# Mutating a nanobody against Escherichia coli HslJ

The target was the heat shock protein HslJ of Escherichia coli: MKKVAAFVALSLLMAGCVSNDKIAVTPEQLQHHRFVLESVNGKPVTSDKNPPEISFGEKMMISGSMCNRFSGEGKLSNGELTAKGLAMTRMMCANPQLNELDNTISEMLKEGAQVDLTANQLTLATAKQTLTYKLADLMN

The binder began as this nanobody (VHH): QLQLVESGGGLVQAGGSLRLSCTASGSGVLMGWFRQGPGKEREFVAYIDLYDGSTYYADSVKGRFTISRDNAKNTLYLQMNSLKSEDTAVYYCAAIPSYEDYTAVWGKGTRVTVSS

The site centred on a target loop carrying L86, M88, R90, M91, M92, C93 and A94, a mostly nonpolar stretch with one positive charge. Helical residues followed, including P96 and the more polar Q97, N99, E100 and N103.

All structures and outcomes here were computed by a predictive model, and none was measured in a laboratory. Each step mutated the best design so far, called the template. Numbering runs sequentially along each chain and follows no antibody scheme.

## Step 1: L30V and D49N

Pairing L30V in the binder's first hypervariable loop (CDR1) with D49N in CDR2 left predicted affinity about the same. One mutation shortened a nonpolar side chain and the other removed a negative charge. Neither the starting nanobody nor this variant could be placed reliably on HslJ, so contacts offered no explanation. The starting design remained the template.

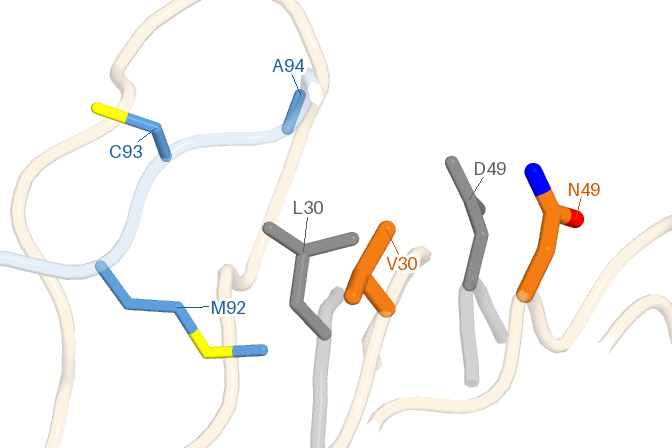
Binder mutations L30V and D49N are shown with target M92, C93 and A94, with old side chains gray, new ones orange and target residues blue. Dashes in these pictures mark polar contacts in a single prediction; some don't hold up in repeat predictions, and the text doesn't count them.

## Step 2: M31W, Y47L and A104D

The combination of M31W, Y47L and A104D was expected to hurt binding. It enlarged a side chain at the end of CDR1, removed an aromatic ring at the edge of CDR2 and added an acid to CDR3. The binding geometry stayed uncertain, leaving the cause unclear, and the mutations were dropped.

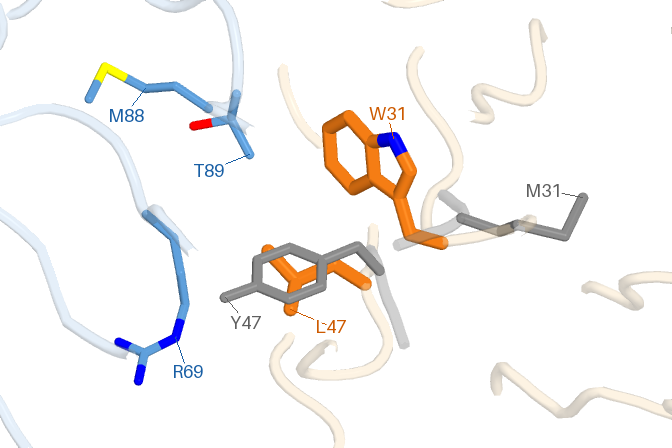
Y47L and M31W appear with target R69, M88 and T89, with the old binder laid onto the new pose.

## Step 3: M31W and Y56I

Predicted affinity decreased when M31W was combined with Y56I, just beyond CDR2, and the template was kept. Again there was no dependable interface to inspect. Tryptophan may have been too bulky at binder position 31, but both variants carrying it had also lost a tyrosine.

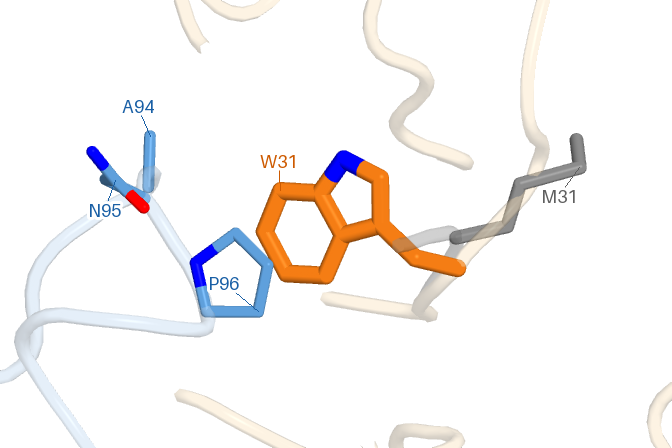
M31W is drawn with target A94, N95 and P96, with the old binder superimposed on the new pose.

## Step 4: L30K and T103N

L30K in CDR1 and T103N in CDR3 produced a predicted loss and were discarded. Lysine put a charge in place of a nonpolar group, while asparagine exchanged a hydroxyl for an amide. With the nanobody's placement unresolved, neither could be blamed individually.

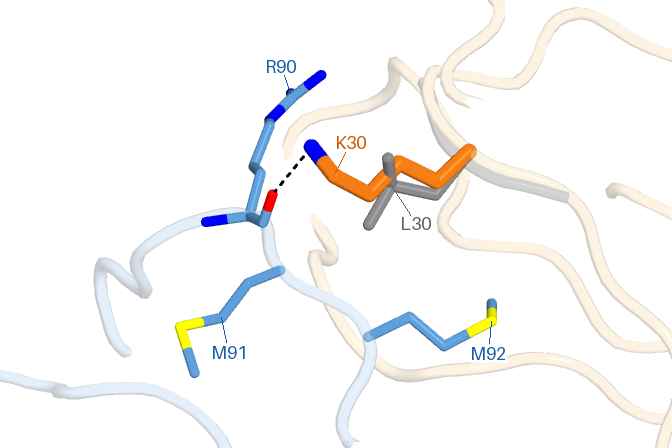
L30K is shown with target R90, M91 and M92, with the old binder overlaid on the new pose.

## Step 5: Y51N and I96L

Y51N in CDR2 and I96L in CDR3 produced a large predicted gain, and the variant became the template. The complex now had a well-defined arrangement, in which binder L96 rested against target M92 and binder N51 made no lasting contact.

Leucine and isoleucine are the same size, but leucine branches farther from the backbone, which may have let it fit better against the flexible, nonpolar methionine. An indirect benefit from removing binder Y51 could not be excluded.

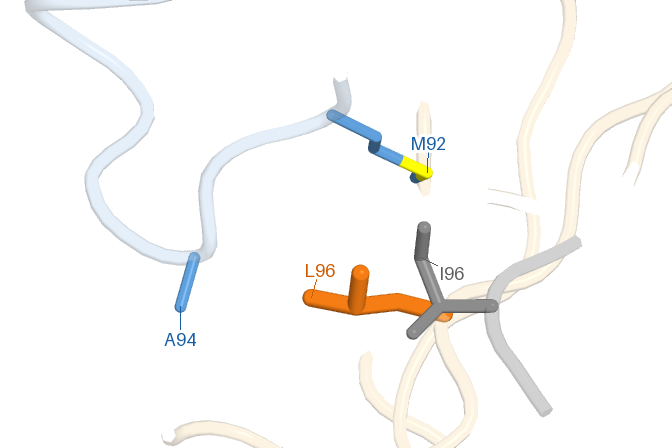
I96L is shown beside target M92 and A94.

## Step 6: G28A, L96I and E100G

Together, binder mutations G28A, L96I and E100G were predicted to impair binding severely, and none was kept. The nanobody no longer docked in a reliable orientation. Of the replaced residues, only L96 had steadily touched the target, at M92. Its reversal was therefore the likeliest cause, although removing one glycine and adding another could also have altered the loops.

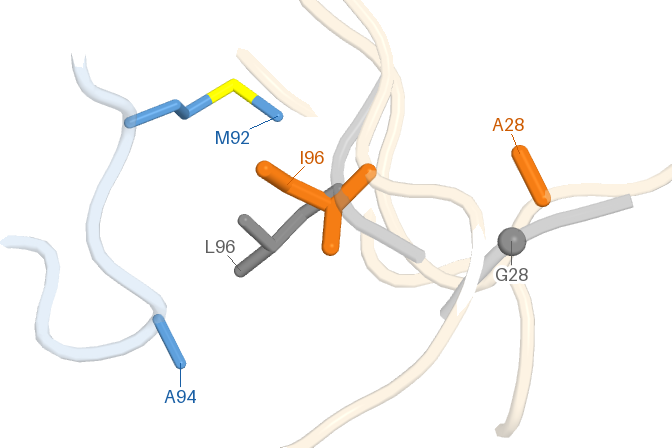
L96I and G28A appear with target M92 and A94.

## Step 7: V29I, D52T and Y102D

V29I, D52T and Y102D made little difference to predicted affinity, so the template stood. Binder positions 29 and 52 had no steady partner before or after. In CDR3, D102 preserved the tyrosine's packing against target M91 and C93 and its backbone hydrogen bond with M92, and added a salt bridge to target K49.

Elsewhere, packing appeared against target E100 and A94, while binder L30 lost target M92. The new salt bridge came with no net benefit, perhaps because it barely repaid the cost of drawing a charge out of water.

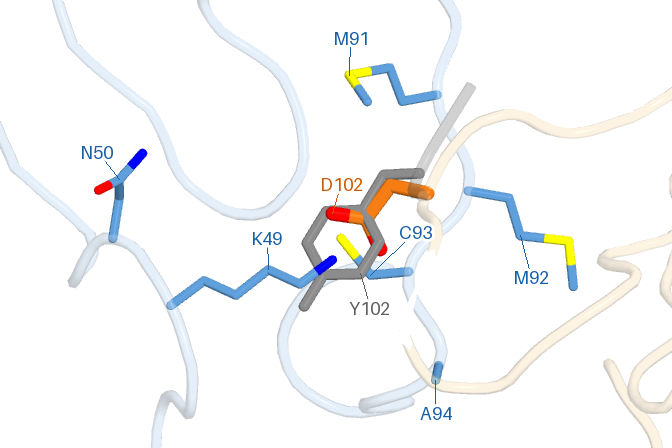
Y102D is drawn with target K49, N50 and M91 through A94.

## Step 8: E100D and Y102N

With E100D and Y102N in CDR3, predicted affinity increased greatly, and both entered the template. Binder position 100 made no steady contact as either acid. N102 retained the tyrosine's contacts and also packed against target M92, while binder D59 gained a backbone hydrogen bond to target E100.

A compact, neutral residue plausibly sat more closely against the target loop while preserving the bond between the two backbones. This step alone could not separate that effect from E100D.

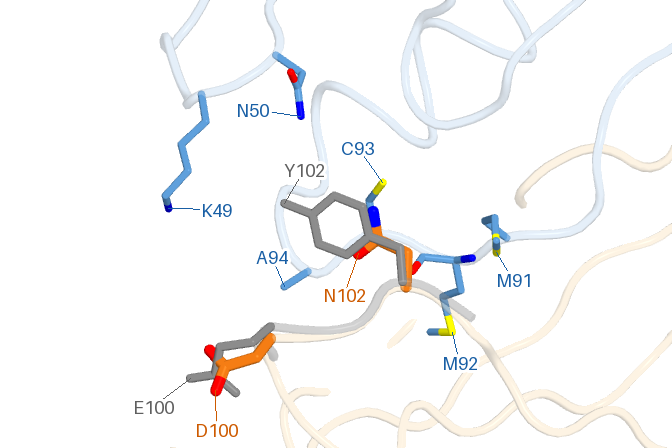
Y102N and E100D are shown with target K49, N50 and M91 through A94.

## Step 9: D52S and N102Y

A large predicted loss followed D52S and N102Y, leaving the template unchanged. Binder position 52 still had no stable contact. Y102 kept the backbone bond and formed a hydrogen bond to target D48, but neither it nor binder L96 packed against target M92 any longer. Since binder D100 was still present, the result suggested that asparagine had mattered in the previous step, though D52S might have contributed here.

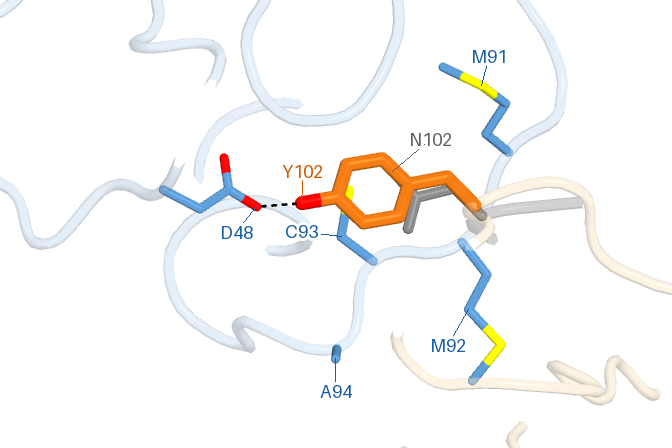
N102Y appears with target D48 and M91 through A94.

## Step 10: M31V and T103Y

M31V with T103Y was expected to hurt binding greatly and was not carried forward. Binder M31 had only grazed target M92, and V31 grazed target A94 instead. Binder Y103 lay against target C67, M91 and C93, whereas threonine had lacked a steady partner. The nanobody as a whole also sat differently, so the ring's new contacts may have come at the expense of a better overall fit.

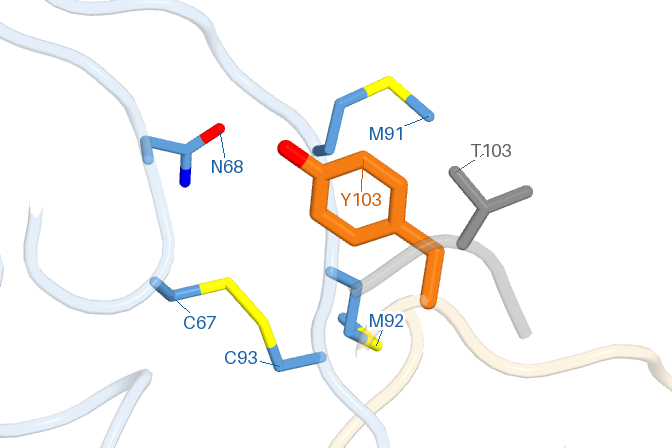
T103Y is drawn with target C67, N68 and M91 through C93, with the old binder laid onto the new pose.

## Step 11: L96V and N102Y

Predicted affinity decreased sharply with L96V and N102Y, and the template was retained. Local contacts did not explain this well: binder V96 still met target M92, and Y102 kept the asparagine's contacts while adding target A94.

Farther away, binder E41 and R42 lost their packing against target L86 and R90, respectively. Binder E43 reached target N103, and binder A104 formed a backbone bond with target R90. These shifts suggested a less favorable seating, attributable to either mutation or both.

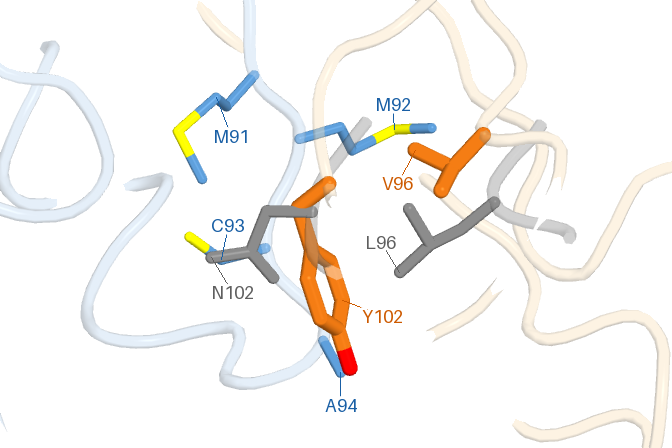
N102Y and L96V are shown with target M91 through A94.

## Step 12: L30V, D49N and P97K

L30V, D49N and P97K were together predicted to improve binding, and all three joined the template. Binder L30 had packed against target A94, whereas V30 only brushed that residue and M92. Binder positions 49 and 97 had no steady contacts in either form.

The benefit seemed indirect. Binder F44 now packed against target E100, and binder Y56 met target Q97 and hydrogen-bonded to E100, although binder E41 lost target L86. L30V and D49N had been neutral in step 1, but on a different template, so the CDR3 mutation P97K could not take sole credit.

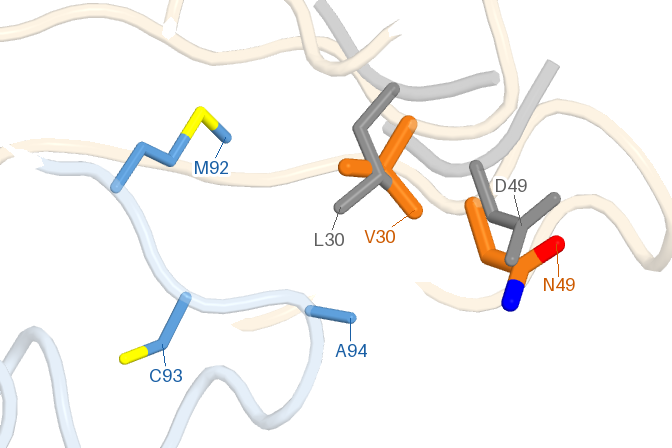
L30V and D49N appear with target M92, C93 and A94.

## Step 13: Y47M and N102V

Y47M and N102V left predicted affinity essentially level and were not adopted. Binder M47 covered target M92, A94 and P96 as tyrosine had, but lacked its hydrogen bond to the A94 backbone. V102 kept the backbone bond with target M92 while packing only against M91.

Elsewhere, hydrogen bonds from binder Y56 and W106 disappeared, binder Q36 bonded to target R90, and binder V30 and Y99 packed against target A94. These exchanges may have balanced, and position 102 apparently did not require an amide.

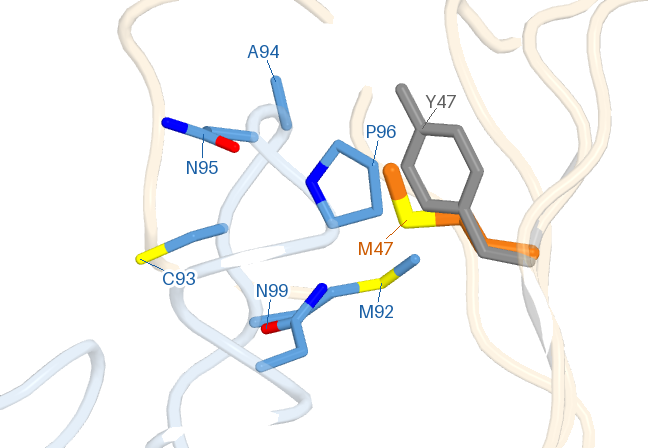
Y47M is drawn with target M92 through P96 and N99.

## Step 14: L96T and N102D

The CDR3 pair L96T and N102D was predicted to impair binding and was set aside. Binder L96 had spanned target M92, C93 and A94, but the shorter, more polar threonine reached only M92. Binder Y47 also lost target M92, though binder V30 and A94 gained packing there and W106 packed against target R90. D102 reproduced the asparagine's contacts, so reduced packing at position 96, a charge beside the nonpolar loop, or both could have been responsible.

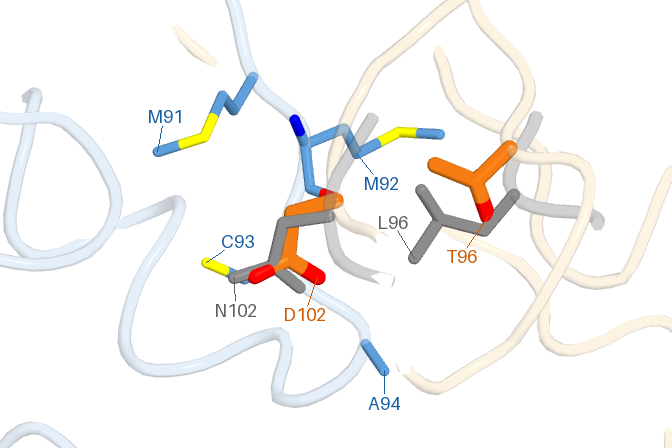
N102D and L96T are shown with target M91 through A94.

## The resulting nanobody

The best design came from step 12 and carried L30V, D49N, Y51N, I96L, P97K, E100D and Y102N: QLQLVESGGGLVQAGGSLRLSCTASGSGVVMGWFRQGPGKEREFVAYINLNDGSTYYADSVKGRFTISRDNAKNTLYLQMNSLKSEDTAVYYCAALKSYDDNTAVWGKGTRVTVSS

Its interface was modelled with confidence, and its predicted binding was far better than that of the starting nanobody.

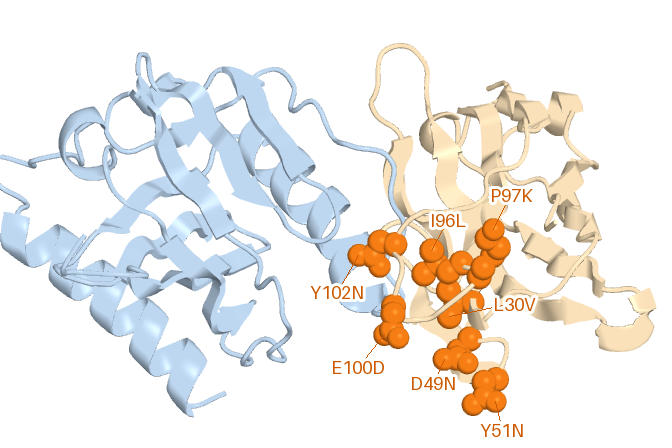
The whole final complex is shown with the target pale blue, the binder pale orange and side chains that differ from the start as orange spheres.

## What HslJ asked of a binder

The predictions favored nonpolar packing around target M92, supplied by binder F34, Y47, L96 and N102, together with a backbone hydrogen bond from position 102. Binder F44, Y56 and D59 extended the interface to the helical surface around target E100, while R42 and W106 met target R90.

At binder position 96, the preferred side chain was leucine, as designs with β-branched isoleucine, valine or threonine all fared worse. Position 102 was best served by a small, uncharged residue, either asparagine or apparently valine. Position 47 accepted tyrosine or methionine, both able to cover target M92, A94 and P96. These preferences remained inferences, because no mutation was tested alone.

The predictions argued against tyrosine at binder position 102 and showed no advantage for aspartate there. More tentatively, they discouraged replacing binder M31 or placing a large ring at position 103. Overall, they favored a close fit around target M92 over extra contacts at the edge of the site.